# Designing a minibinder for a putative pre-16S rRNA nuclease

The target is a putative pre-16S rRNA nuclease from Candidatus Falkowbacteria.

Target sequence: MNILGLDWGKAKIGIALGSDETKIASPILILENNGEWLDRLKRIIVSEMIGIVVIGKPVSLKGDESMSHEFEYFVRQVKKLGKKIVFEDERLSTKLAQGLMRDFKKTKRAQDDDVAATVILQSYLDKL

Starting binder sequence: QLRELTRREELVYLLILRRMKQLLREAGASPRARALFRRFEARLFDVFFGGPPGPPPDPDSPYEGYSPDELYRIPSGAQALRRFDRALREEAAQ

Structure prediction before any mutation:
Amino acid sequence: MNILGLDWGKAKIGIALGSDETKIASPILILENNGEWLDRLKRIIVSEMIGIVVIGKPVSLKGDESMSHEFEYFVRQVKKLGKKIVFEDERLSTKLAQGLMRDFKKTKRAQDDDVAATVILQSYLDKL
Amino acid sequence: QLRELTRREELVYLLILRRMKQLLREAGASPRARALFRRFEARLFDVFFGGPPGPPPDPDSPYEGYSPDELYRIPSGAQALRRFDRALREEAAQ
């Protein structure tokens, strides 16, 4: 079964692909958070036969009602795609990345938001 | 002369190597299992750090913004992992 990982941000959405067979996540693309990302995501879910969508839960939603509302809206849109959704704590995924790669820079500043999604998805796959 | 990995390649290489170590521990890390690990570790290293570029990617690939090397080497690394897992299971069935 193929499994998708999502790293939500205000500007961009990182996407990773993995499977419960290999239990390895890989980065696949970065989408602009601009209102057209849902159609792209739907196409990926169909073409890759995704059974589960893993969403990274942002660390700093507490006390930021605007960001919390935007994240909840994002989750509601993803729910429309009809796949099981699992939430993963970004603090655990950040710790995993830091333990693996000494010179791996902070993922939120990188042009590699799909790399951040990869670490989120890998944290989920490690529990299987 | 070894090539430099992109950040994507580096992450995936490290995740695959980590997974191979997990599989080895689960298999009991016998001398035969450790010999398989060393052989497949060397193959994984060659996939990522050595060899010529792979063929052009499948145009229906979900991967966007990847170099031709990334589109070849990352899936090739995943395949090496699957083969290692199969070899470990076959060894354990003896």

Every structure and binding change described here is a computational prediction, not an experimental observation.

## The binder's first helix

Round 1. What does L to W at position 14 do to binding?

Prediction: Nothing notable. Binder L14 only grazes target L100 and M101, whereas tryptophan packs against L100, D103 and F104 and hydrogen-bonds to D103. Elsewhere, binder L81 gains contact with target T22, but binder E64 loses a backbone hydrogen bond to target I28. The larger contact surface brings no evident benefit, so the starting design remains the parent, the best design so far and the base for the next mutation.

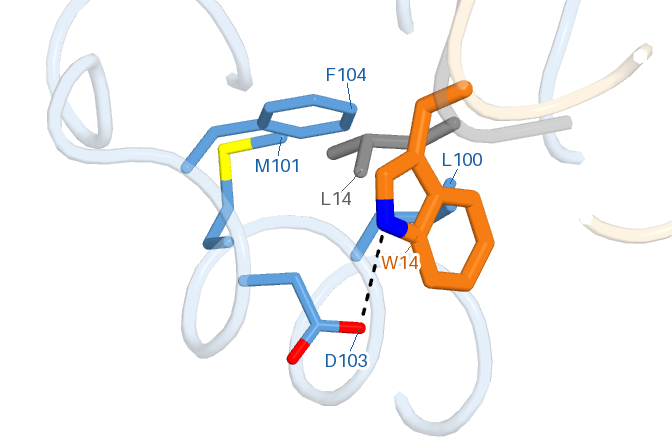
L to W at position 14 near target L100, M101, D103 and F104, with the old side chain gray, the new one orange and target residues blue. Throughout, dashed lines are the polar contacts of just the one model drawn; the description keeps to bonds found in a majority of the models.

Round 2. How would you rate E to A at position 10 together with R to Y at position 18?

Prediction: Very harmful to binding, most likely. In the parent, binder E10 rests on target M101 near the like-charged D103, and binder R18 forms a salt bridge with target D126. The variant has no reliable bound structure. Losing the salt bridge is a plausible cause, but this round cannot separate the mutations. Neither is kept.

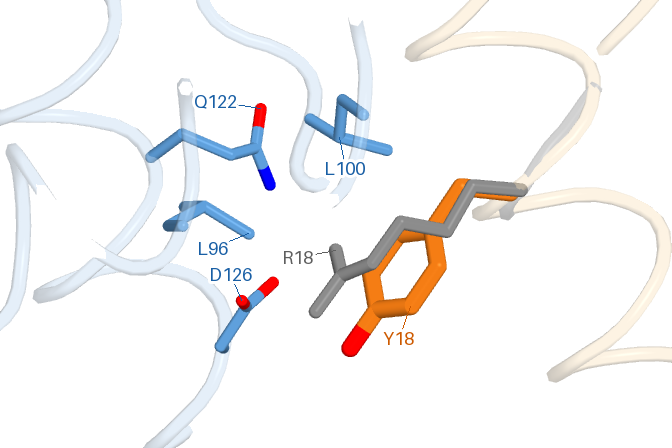
R to Y at position 18, overlaid on the parent's pose, with target L96, L100, Q122 and D126.

Round 3. Is there a binding penalty for I to F at position 16 plus R to M at position 18?

Prediction: Yes, a large one. Binder I16 packs against target I24 in the parent, while the variant cannot be placed on the target with confidence. Methionine, like tyrosine, lacks the charge to pair with target D126. That again casts suspicion on losing R18, though the bulkier F16 may also contribute. The parent stays.

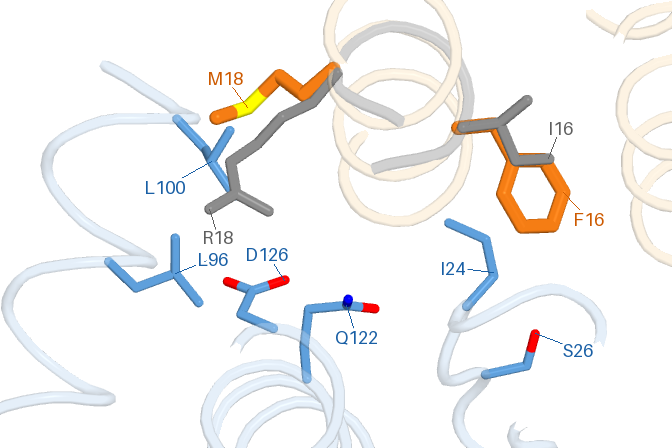
R to M at position 18 and I to F at position 16, overlaid on the parent's pose, with target I24, S26, Q122 and D126.

Round 4. Which binds more strongly, the parent or a variant with R to T at position 19?

Prediction: The parent, by far, and it is retained. Binder R19 sits close to the like-charged target K23, but it also packs against K23 and I24. With threonine, the binding arrangement becomes uncertain. Arginine has a long hydrocarbon stem beneath its charge, and a short, branched residue may be unable to replace that packing.

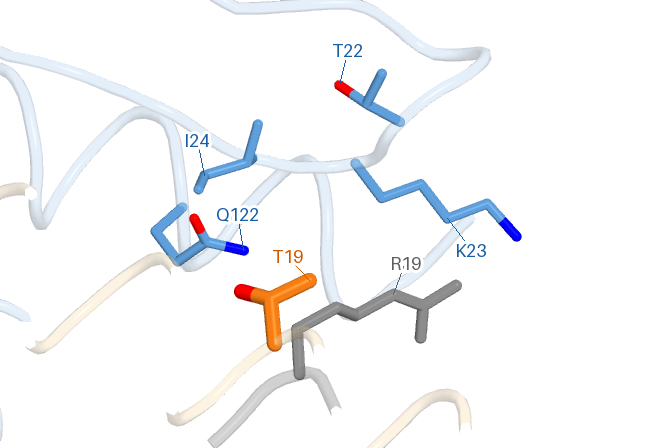
R to T at position 19, with target T22, K23, I24 and Q122.

Round 5. What happens to binding with L to A at position 14?

Prediction: It strengthens. Leucine brushes target L100 and M101, and alanine just brushes L100. Farther away, binder Y63 gains a hydrogen bond to target E48, while binder E64 loses its backbone bond to target I28. The local contacts do not explain the gain, though alanine's strong preference for helices may help. This variant becomes the parent.

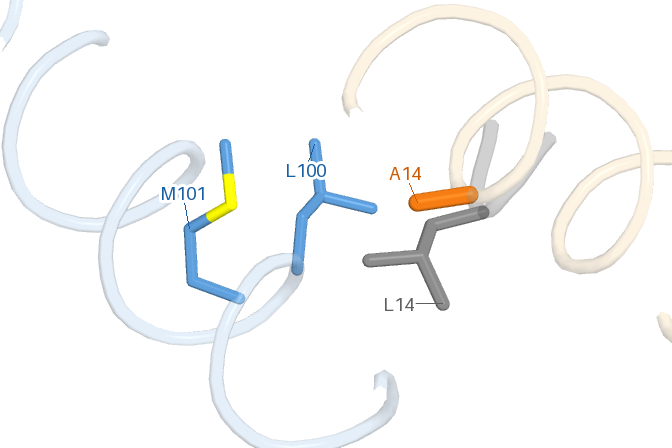
L to A at position 14, with target L100 and M101.

Round 6. How does L to S at position 15 rate as a modification?

Prediction: Severely harmful to binding, in all likelihood. Binder L15 packs against target L100 and Q122, and the serine variant yields no dependable complex. Unlike its neighbor at position 14, this leucine seems to fill a space that matters, one that a small polar residue would leave open. L15 stays.

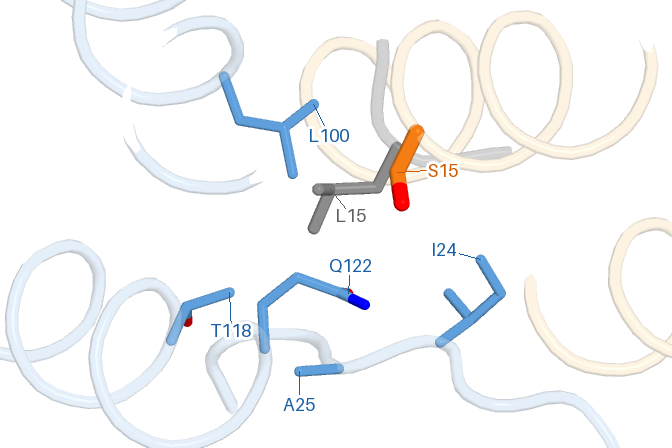
L to S at position 15, with target I24, A25, L100, T118 and Q122.

## The binder's loop and first helix

Round 7. Does Y to L at position 66 carry a binding penalty?

Prediction: No, it brings a gain. Y66, in the binder's loop, packs against target P27 and I28 and hydrogen-bonds to the P27 backbone. Leucine keeps only the I28 packing. Meanwhile, binder E10 gains packing on target M101 and binder L11 loses it on target V115. A compact hydrophobic side chain may let the loop settle more comfortably against the target's strand. L66 is carried forward.

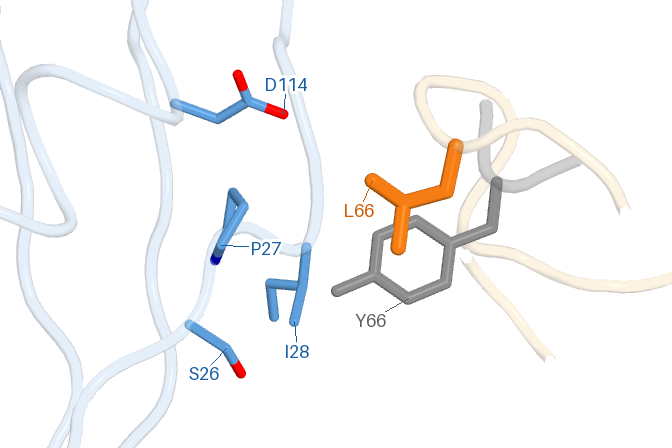
Y to L at position 66, with target S26, P27, I28 and D114.

Round 8. Which is the stronger binder, the parent or a variant with R to N at position 7 and L to M at position 15?

Prediction: The parent, by a wide margin. Its R7 lies against target M101 and its L15 against target L100 and Q122, whereas the variant finds no convincing placement. Methionine is hydrophobic but more flexible than leucine and differently shaped, so it may fit poorly. The shortened side chain at position 7 could equally be responsible. Both mutations are dropped.

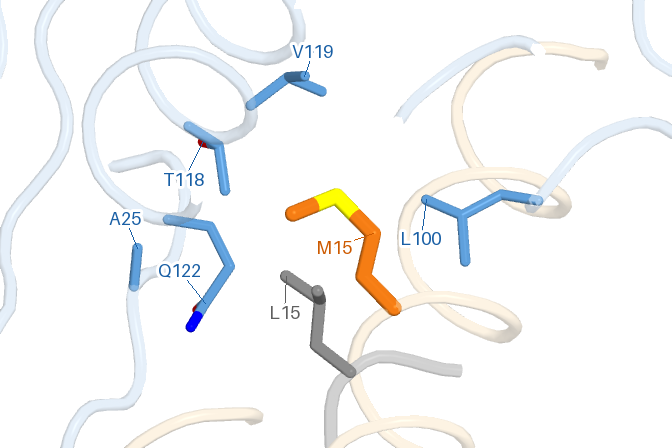
L to M at position 15, with target A25, L100, T118, V119 and Q122.

Round 9. What does L to Y at position 11 do to binding?

Prediction: It weakens binding greatly. Binder L11 packs against target M101, T118 and V119. Tyrosine keeps M101 and V119 but trades T118 for V115, and binder R19 loses both its packing on target I24 and a hydrogen bond to the target T22 backbone. A rigid ring may be too bulky for this largely hydrophobic site, shifting contacts farther along the helix. The parent is unchanged.

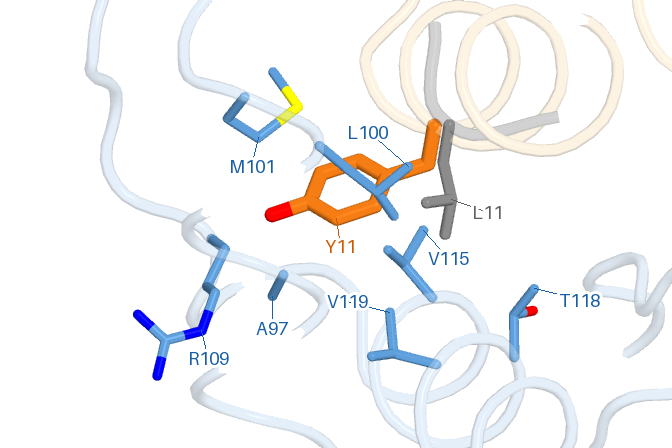
L to Y at position 11, with target M101, V115, T118 and V119.

## The binder's loop and both contacting helices

Round 10. How would you rate G to S at position 65 combined with A to I at position 78?

Prediction: Beneficial to binding, most likely. Binder G65 hardly reaches target L29, while serine packs against it and hydrogen-bonds to the target I30 backbone. In the binder's third helix, A78 only skims target I24, while isoleucine packs against it. Both mutations turn a marginal contact into a fuller one, so either or both could account for the gain. The pair enters the parent.

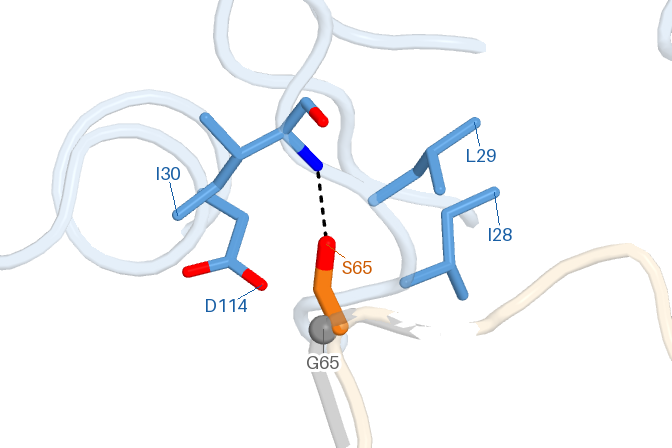
G to S at position 65, with target I28, L29, I30 and D114.

Round 11. Is there any binding penalty from I to M at position 74?

Prediction: None, and no bonus either. Binder I74 lightly touches target S26, and methionine packs on target P27 instead. Binder I78 also gains contact with target T22, and binder R82 forms a salt bridge with target E21. These additions apparently count for little, and the parent keeps I74.

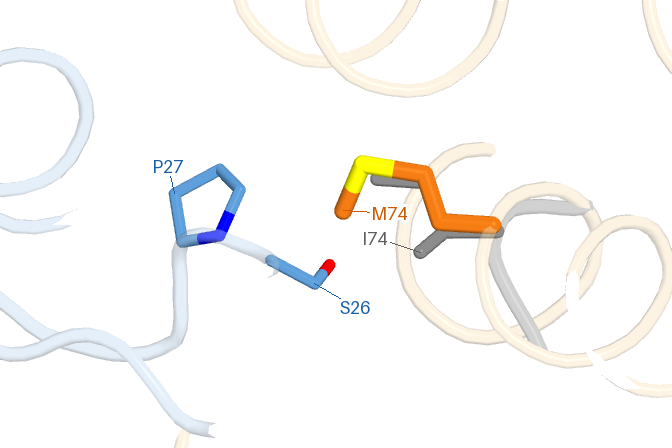
I to M at position 74, with target S26 and P27.

Round 12. How does a variant with L to F at position 11 and L to K at position 66 rank against the parent?

Prediction: The parent binds far more strongly and stays. Binder F11 keeps leucine's partners and adds target L100 and V115, while binder V12 gains target P27. Binder K66 replaces packing on target I28 with a hydrogen bond to its backbone. In the same loop, P62 loses its backbone hydrogen bond to target R40, and Y63 loses its contacts with target I44 and E48. The ring at position 11 recalls round 9, but the loosened loop is also a plausible cause.

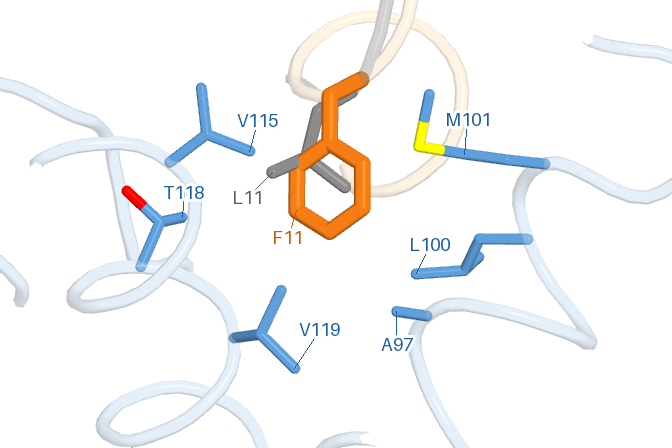
L to F at position 11, with target L100, M101, V115, T118 and V119.

Round 13. What is the effect on binding of R to E at position 19?

Prediction: It weakens binding. Glutamate removes the like-charge pairing with target K23 and still packs on target I24, but it loses the K23 packing and forms no salt bridge. Binder S65 gains packing on target I30. Taken with the threonine result, this suggests that arginine's reach matters more than the apparent repulsion. R19 is retained.

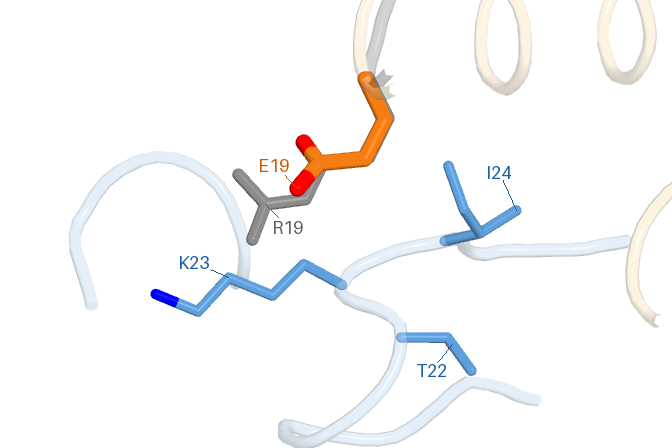
R to E at position 19, with target T22, K23 and I24.

## Along the binder's loop

Round 14. How does S to N at position 65 rate?

Prediction: Neutral for binding, most likely. Both binder residues pack against target L29, but asparagine hydrogen-bonds to target D114 in place of the I30 backbone. One polar contact seems to stand in for the other. The parent keeps serine.

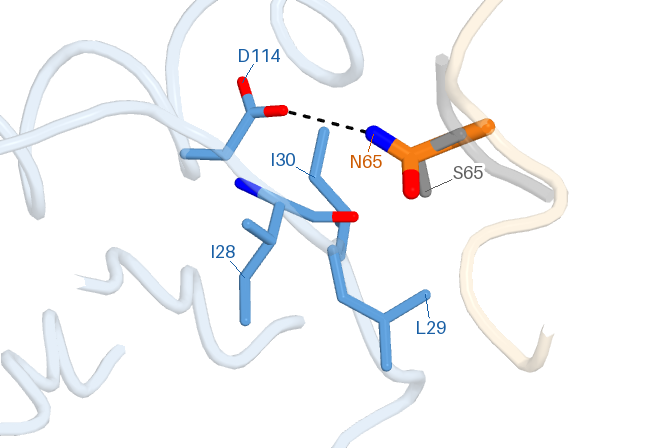
S to N at position 65, with target I28, L29, I30 and D114.

Round 15. Is any binding lost with E to A at position 10 and E to V at position 64?

Prediction: Nothing notable is lost or gained. Binder E10 only grazes target M101 in this parent, and alanine makes no lasting contact. Binder V64 gives up glutamate's salt bridge with target R40 and just brushes target L29. Both glutamates look dispensable, which points toward position 18 as the problem in round 2, although that parent was different. Neither mutation is adopted.

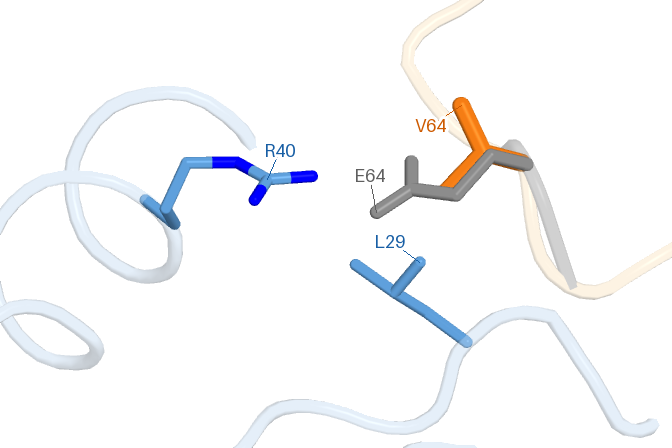
E to V at position 64, with target L29 and R40.

Round 16. Which binds more strongly, the parent or a variant with L to Y at position 66?

Prediction: The parent, so L66 stays. Tyrosine regains its packing and backbone hydrogen bond at target P27 but gives up target I28. Binder P62 gains contact with target I28 and E48 while losing its backbone bond to R40. Binder Y63 also loses packing on target I44, as does binder R8 on target D114. In agreement with round 7, the ring seems to win its hydrogen bond at the expense of the surrounding fit.

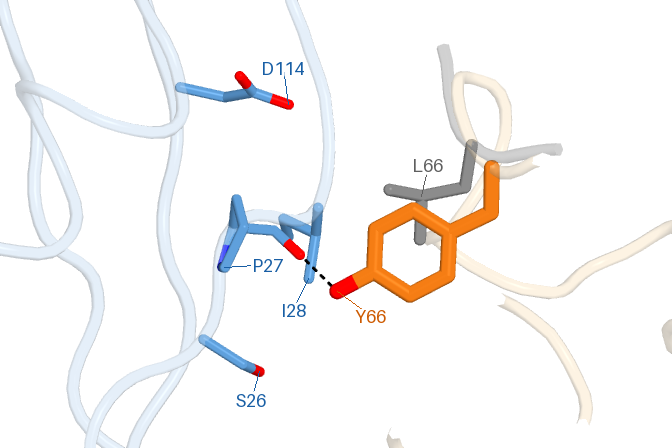
L to Y at position 66, with target S26, P27, I28 and D114.

## The binder's third helix

Round 17. What does L to F at position 81 do to binding?

Prediction: Binding holds steady. Phenylalanine preserves leucine's packing on target I24 and adds T22, while binder L11 and V12 gain target V115 and P27, respectively. There appears to be room for a ring here, but no reward for it. The parent keeps L81.

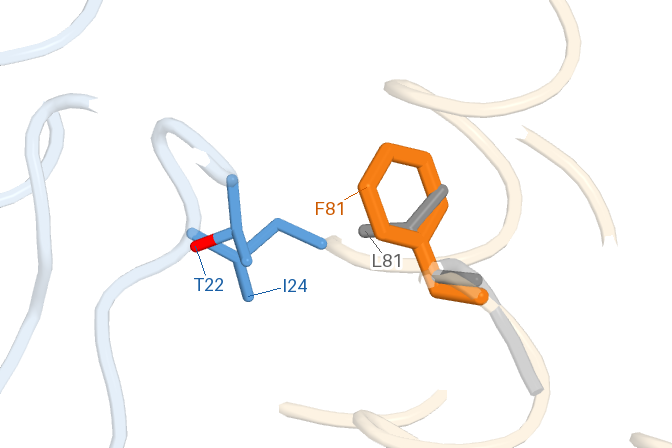
L to F at position 81, with target T22 and I24.

Round 18. How would you rate R to L at position 82?

Prediction: Probably neutral for binding. Binder R82 packs against target T22, and leucine packs against both T22 and E21, with binder I78 also reaching T22. The positive charge seems unnecessary here. The parent stands.

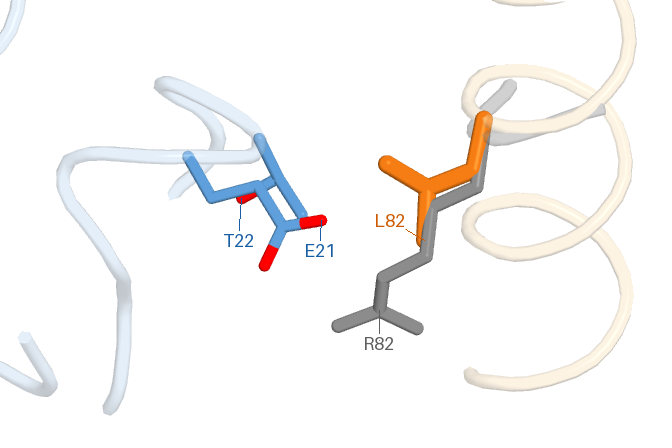
R to L at position 82, with target E21 and T22.

## The whole interface

The best design comes from round 10. It carries L to A at position 14, G to S at position 65, Y to L at position 66 and A to I at position 78. Its interface is modelled with confidence, and it is predicted to bind far better than the starting design.

Final binder sequence: QLRELTRREELVYALILRRMKQLLREAGASPRARALFRRFEARLFDVFFGGPPGPPPDPDSPYESLSPDELYRIPSGIQALRRFDRALREEAAQ

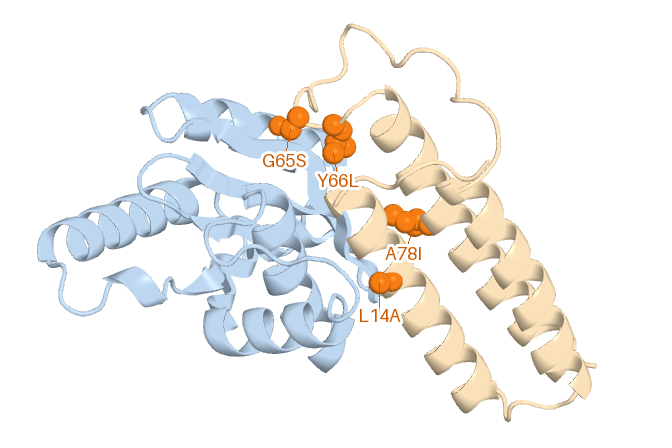
The final complex, with the target pale blue, the binder pale orange and side chains that differ from the start shown as orange spheres.

In the binder's first helix, the predictions favor leucine at position 11 against target M101, T118 and V119, and at position 15 against target L100 and Q122. They favor alanine at position 14 and the long arginine at position 19, lying across target K23 and I24. Binder R18, paired with target D126, also looks worth keeping, although it is never mutated alone.

In the binder's loop, they favor leucine at position 66 against target I28, with Y63 reaching target I44 and E48. Serine or asparagine at position 65 does equally well beside target L29. The favored design pairs S65 with a hydrophobic I78 on target I24, while positions 74, 81 and 82 tolerate the substitutions tried.

The predictions argue against tyrosine at positions 11 and 66, a small polar residue at position 15, and shorter side chains at position 19. Phenylalanine at position 11 and lysine at position 66 are suspect, though tested only together. Throughout, they favor side chains that fit the existing packing, and extra contacts alone do not ensure stronger predicted binding.